A binder for this site on the UPF0301 protein CMQ55_02735, from a Gammaproteobacteria bacterium, faced a mixed chemical problem: covering hydrophobic side chains while accommodating the acidic groups and exposed backbone beside them. All structures and outcomes here were computed, not measured, with each edit's effect inferred from the predicted interface.

Target sequence: MKSFKNKFLYFIEKVPGDFFSNTLIYLCEHDGNGAFGFIVNQPTDFTVSKFLSSIGSKSNNHITSFERLMRGGPVDLDKVFMLHNDRSISNANTSPLTDRLFLTSAPDVINSVNTNAGPNKFKLFLGYCGWSANQLESEIKNNSWHVIDANTDLIFDEPPHNLISAVSEDLGYDLSNISGESKKVH

Starting nanobody: QVQLVESGGGSVQAGGSLRLSCAASGNTSSVKLYGWFRQGPGKEREGVASITTAYSITYYTDSVKGRFTISQDNAKNTIYLQMNSLKPEDTAMYFCAGRSSKKSSSNWQKLFDYWGRGTQVTVSS

Numbering is sequential along each chain rather than by an antibody scheme. Each trial edited the parent sequence, meaning the best design up to that point.

## Trial 1: R99→E + L111→F

In the binder's CDR3, R99 lay against target P74 and hydrogen-bonded to its backbone, while L111 touched target F19 and P74. Following R99→E + L111→F, predicted binding was reduced. F111 kept both contacts, but E99 lost the hydrogen bond and only grazed the target. Glutamate cannot replace arginine as a donor, which may explain the loss.

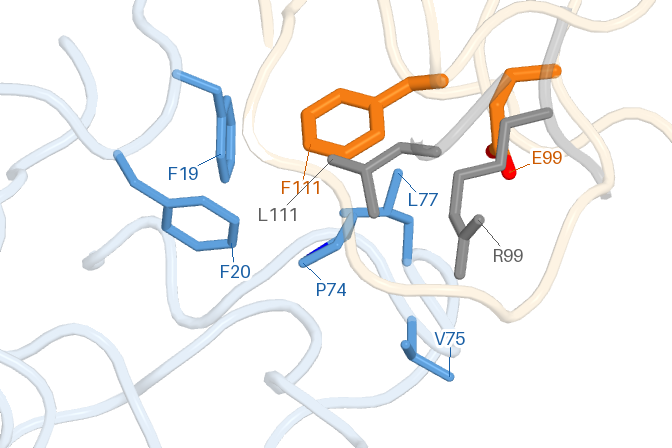
R99→E + L111→F near target F19 and P74, with old side chains gray, new ones orange and target residues blue. Dashes in these pictures mark polar contacts in a single prediction; the text goes by what most predictions agree on, which may be fewer bonds.

## Trial 2: T52→L + Y59→D

In CDR2, T52 rested on target L77 and Y59 on target R71. T52→L + Y59→D yielded a looser binder in the prediction. The variant could not be placed reliably on the target, so its contacts offered no explanation.

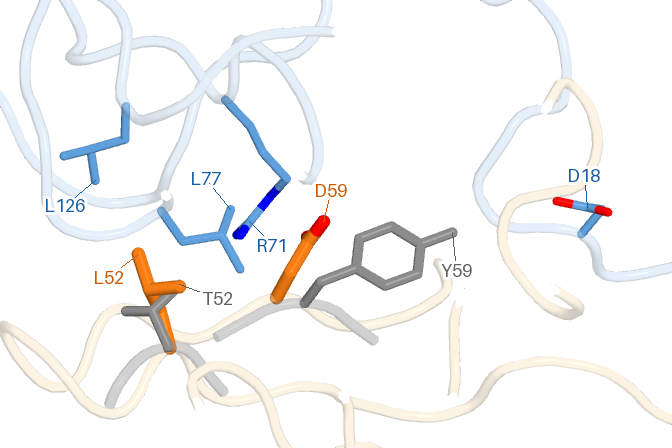
T52→L + Y59→D near target R71 and L77.

## Trial 3: I57→Y + S106→R

Binder I57 sat against target T44, F46 and L126, while S106 in CDR3 skimmed target F20 and E139. Against the parent sequence, the I57→Y + S106→R variant lost heavily on predicted affinity. No dependable binding position emerged, so crowding by the larger side chains remained a guess.

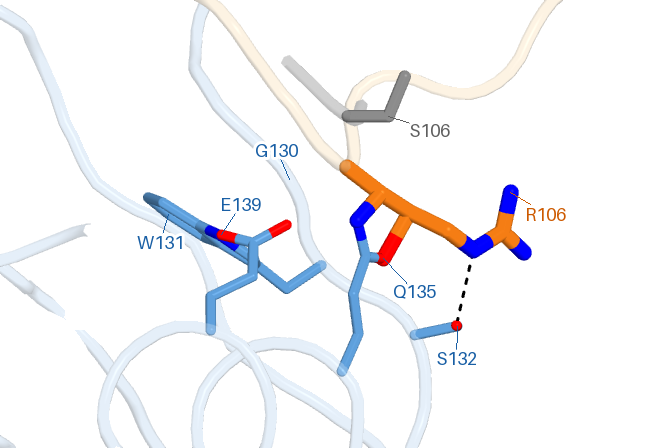
S106→R near target Q135 and E139.

## Trial 4: K32→Q + S101→G

K32 in CDR1 formed a salt bridge with target D78, while S101 in CDR3 had no lasting contact. With K32→Q + S101→G, the binder was predicted to bind more tightly, and it became the parent sequence. Q32 lay against target D76 and hydrogen-bonded to target D78 and the backbone of D76 and L77. These bonds may have suited the loop better than one charge pair, although G101, still without a steady contact, could have helped by freeing CDR3.

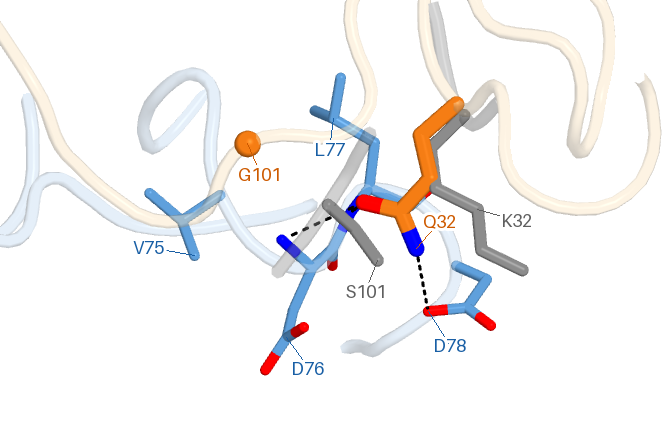
K32→Q + S101→G with target D76, L77 and D78.

## Trial 5: T52→V + W108→Y

Binder T52 touched target L77, and W108 in CDR3 covered target D18 and F19. Following T52→V + W108→Y, predicted binding was essentially unaltered, and the parent sequence stood. Both replacements kept those contacts, though binder I57 lost target L126. Valine's threonine-like shape and tyrosine's aromatic ring probably preserved the fit.

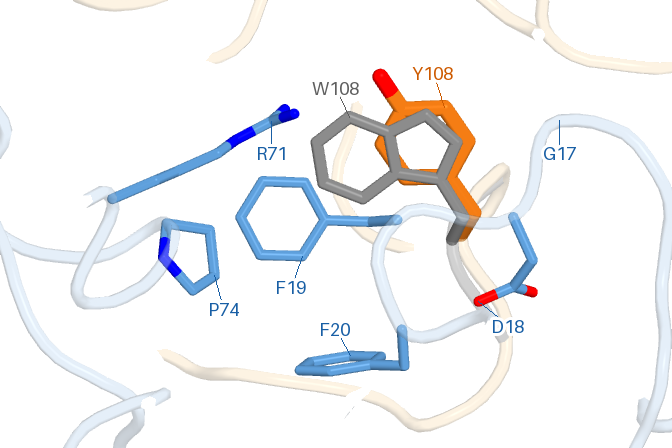
W108→Y near target D18 and F19.

## Trial 6: Q32→N + L111→R

Binder Q32 hydrogen-bonded to the target's D76–D78 loop, and L111 now touched target F20 and P74. Q32→N + L111→R yielded a far looser modelled binder, with no trustworthy placement. Asparagine may have been too short to reach the loop, or arginine may have forced a charge onto a nonpolar patch.

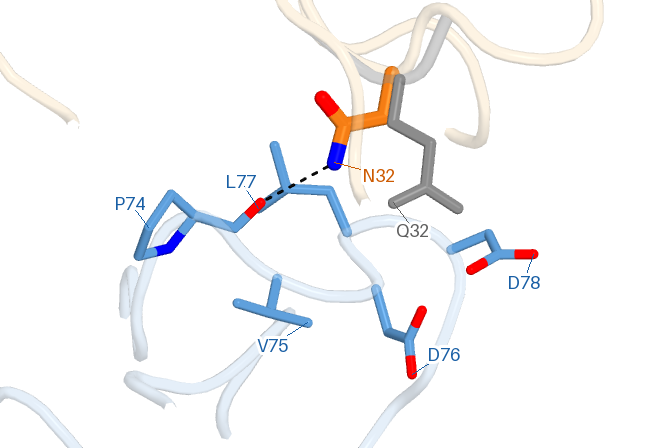
Q32→N near target D76, L77 and D78.

## Trial 7: S104→I + S106→M

In CDR3, S104 touched target C129 and W131 and hydrogen-bonded to G130 and Q135. Binder S106 touched target F11 and hydrogen-bonded to E139 and S144. Against the parent sequence, the S104→I + S106→M variant roughly tied on predicted affinity and was not kept. I104 lay on target C129, G130 and W131, and M106 on target F11 and W145, but the bonds to G130, E139 and S144 disappeared. Added nonpolar contact, with a new backbone bond from binder W108 to target D18, may have compensated.

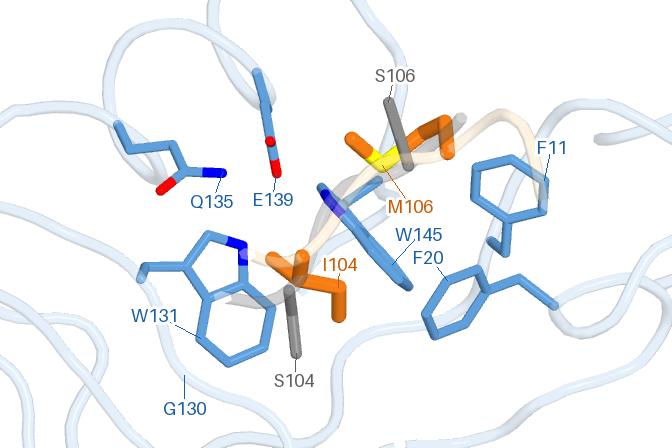
S104→I + S106→M near target F11, G130, W131 and W145.

## Trial 8: K103→Q + S106→A

K103 in CDR3 leaned on target S132, while S106 engaged target F11, E139 and S144. With K103→Q + S106→A, the modelled binder appeared to bind more tightly, and both edits were carried forward. Q103 hydrogen-bonded to target S132, while A106 kept the backbone bond to target E139 and nestled against E139 and W145. The new bond, the new packing or both could have supplied the gain.

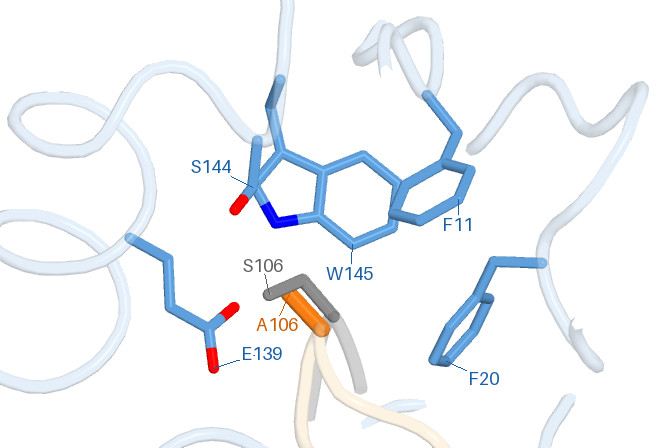
S106→A near target E139, S144 and W145.

## Trial 9: Y55→H + S104→N

Y55 in CDR2 spanned target F51, I55, D78 and L126, and binder S104 hydrogen-bonded to target G130 and Q135. Following Y55→H + S104→N, predicted binding was reduced. H55 retained only target F51. N104 added packing but lost one bond to target G130. The smaller, more polar histidine probably covered the hydrophobic patch less well, though N104 may have contributed.

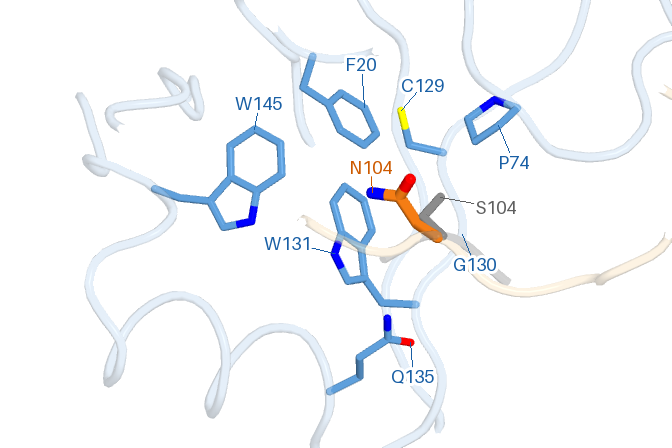
S104→N near target F20, G130 and W131.

## Trial 10: Y55→I + S104→N

Again, binder Y55 covered the patch around target F51, and S104 bonded to target G130 and Q135. Y55→I + S104→N yielded a much looser predicted binder. The isoleucine reached only target F51, and binder A54, I57 and L111 lost target D78, L126 and F19, respectively. Since trial 9 shared S104→N, the steeper fall pointed to isoleucine, whose branched shape probably replaced a flat ring poorly.

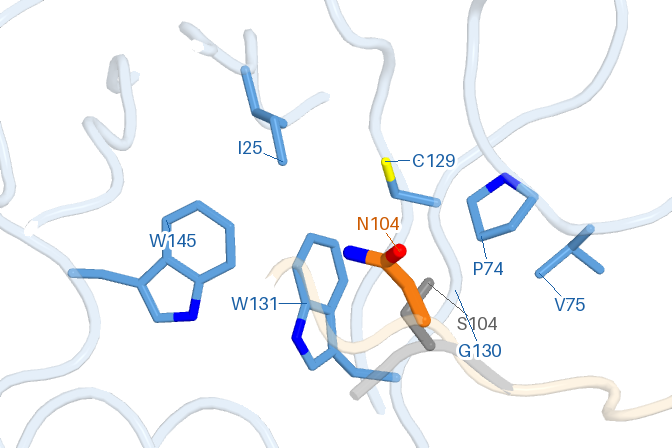
S104→N near target P74, C129, G130 and W131.

## Trial 11: T52→I + S105→L

Binder T52 touched target L77, while S105 in CDR3 only brushed target F20, Q135 and E139. Against the parent sequence, the T52→I + S105→L variant lost on computed affinity. L105 stayed peripheral. I52 reached target L126, but binder I57, Y59 and W108 lost target L126, R71 and D18, respectively. Despite some new contacts elsewhere, bulk at position 52 may have displaced its neighbours, consistent with the leucine variant's loss and the valine variant's tie.

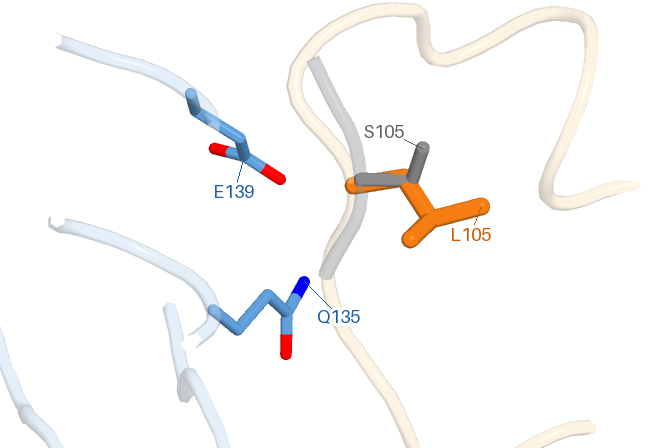
S105→L near target Q135 and E139.

## Trial 12: Y55→W + A106→V

Binder Y55 touched target F51, I55, D78 and L126, and A106 met target E139 and W145. With Y55→W + A106→V, the binder was predicted to bind less tightly. W55 kept the same partners, V106 added target F11 and S144, and binder K102 gained a salt bridge to target D76. Position 106 lost its backbone bond to target E139, but the contacts did not clearly explain the decline.

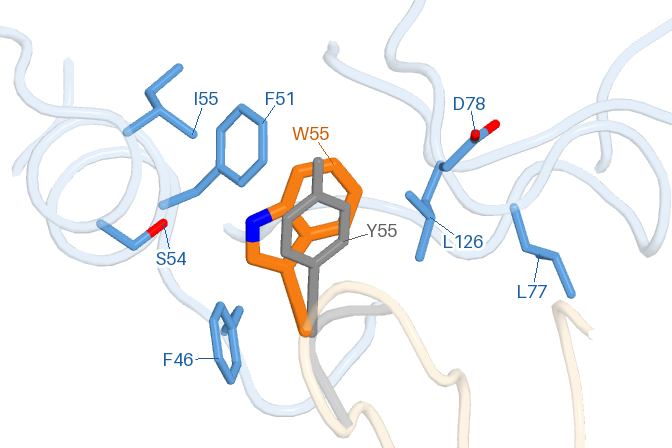
Y55→W near target F51, I55, D78 and L126.

## Trial 13: Q32→W + W108→Y

Binder Q32 hydrogen-bonded to target L77 and D78, and W108 covered target G17, D18 and F19. Following Q32→W + W108→Y, predicted binding was sharply reduced, and the geometry of the complex was uncertain. Because W108→Y seemed tolerated in trial 5, suspicion fell on the bulky tryptophan replacing glutamine's amide.

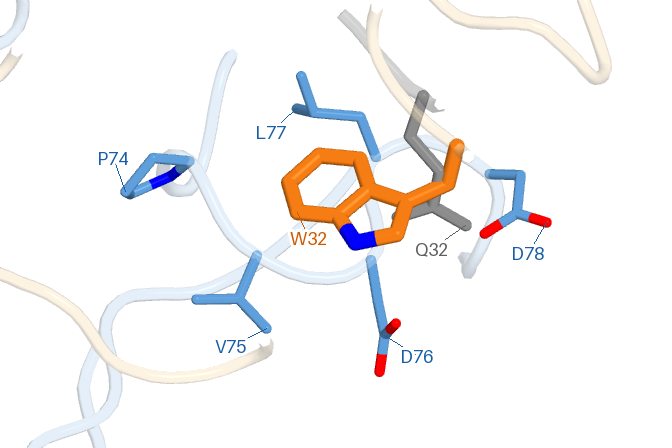
Q32→W near target D76, L77 and D78.

## Trial 14: L33→Y + Q103→L

L33 in CDR1 rested on target L77, and binder Q103 hydrogen-bonded to target S132. L33→Y + Q103→L yielded a far looser binder in the prediction. Y33 added target F19, while L103 traded the hydrogen bond for contact with target W131 and S132. That trade may have hurt, but the contacts did not account for so large a drop.

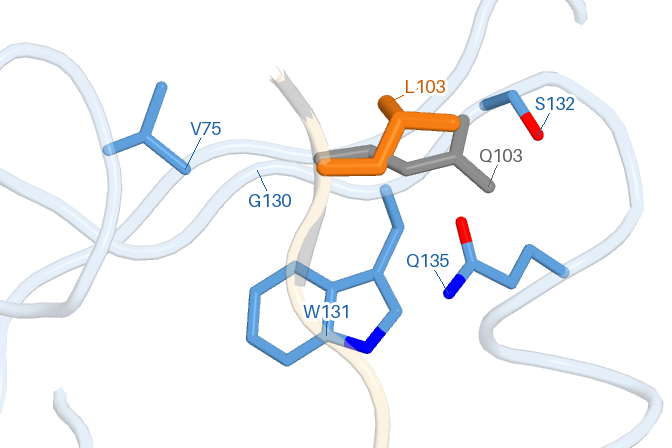
Q103→L near target W131 and S132.

## Trial 15: W108→E + L111→M

Binder W108 covered target G17, D18 and F19, and L111 touched target F19 and P74. Against the parent sequence, the W108→E + L111→M variant lost on predicted affinity. M111 kept its partners and added target F20. E108 hydrogen-bonded to target D18 and F19 but brought a negative charge close to D18. Repulsion and the missing ring probably outweighed the new bonds.

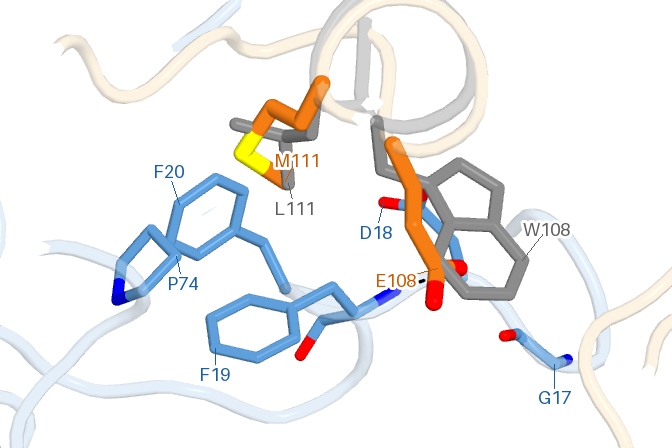
W108→E + L111→M near target D18, F19 and P74.

## The resulting design

The best design came from trial 8 and carried K32→Q + S101→G + K103→Q + S106→A. It was predicted to bind far better than the start, with moderate confidence in the modelled interface.

Final sequence: QVQLVESGGGSVQAGGSLRLSCAASGNTSSVQLYGWFRQGPGKEREGVASITTAYSITYYTDSVKGRFTISQDNAKNTIYLQMNSLKPEDTAMYFCAGRSGKQSSANWQKLFDYWGRGTQVTVSS

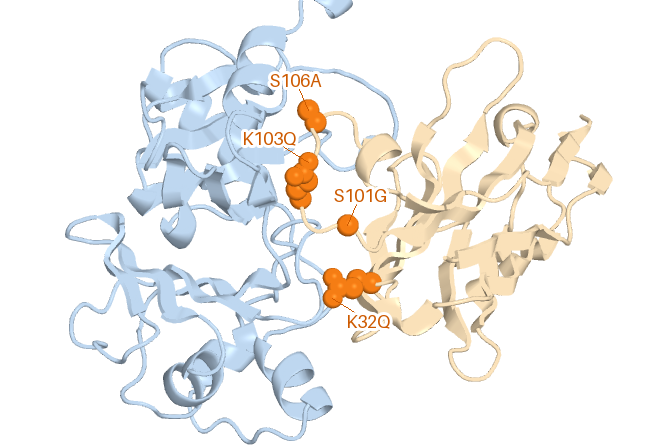
The final complex, with the target pale blue, the binder pale orange and side chains that differ from the start as orange spheres.

## What this target wants

Edits came in pairs, so single-position preferences remained inferences. The predictions favored neutral hydrogen bonding at the polar spots: glutamine at binder position 32 for the target loop around D78, and at 103 for target S132. Binder R99, S104 and A106 added bonds to target P74, G130 and E139, respectively.

On the nonpolar patches, they favored binder L33 and a compact threonine or valine at 52 against target L77, with Y55 and I57 around target L126. Near target F19, they favored an aromatic ring at 108 and leucine at 111.

They disfavored variants with acids at binder positions 59, 99 or 108, arginine at 106 or 111, extra bulk at 33, 52 or 57, or any tested replacement of Q32 or Y55. Additional contacts alone did not reliably improve predicted binding.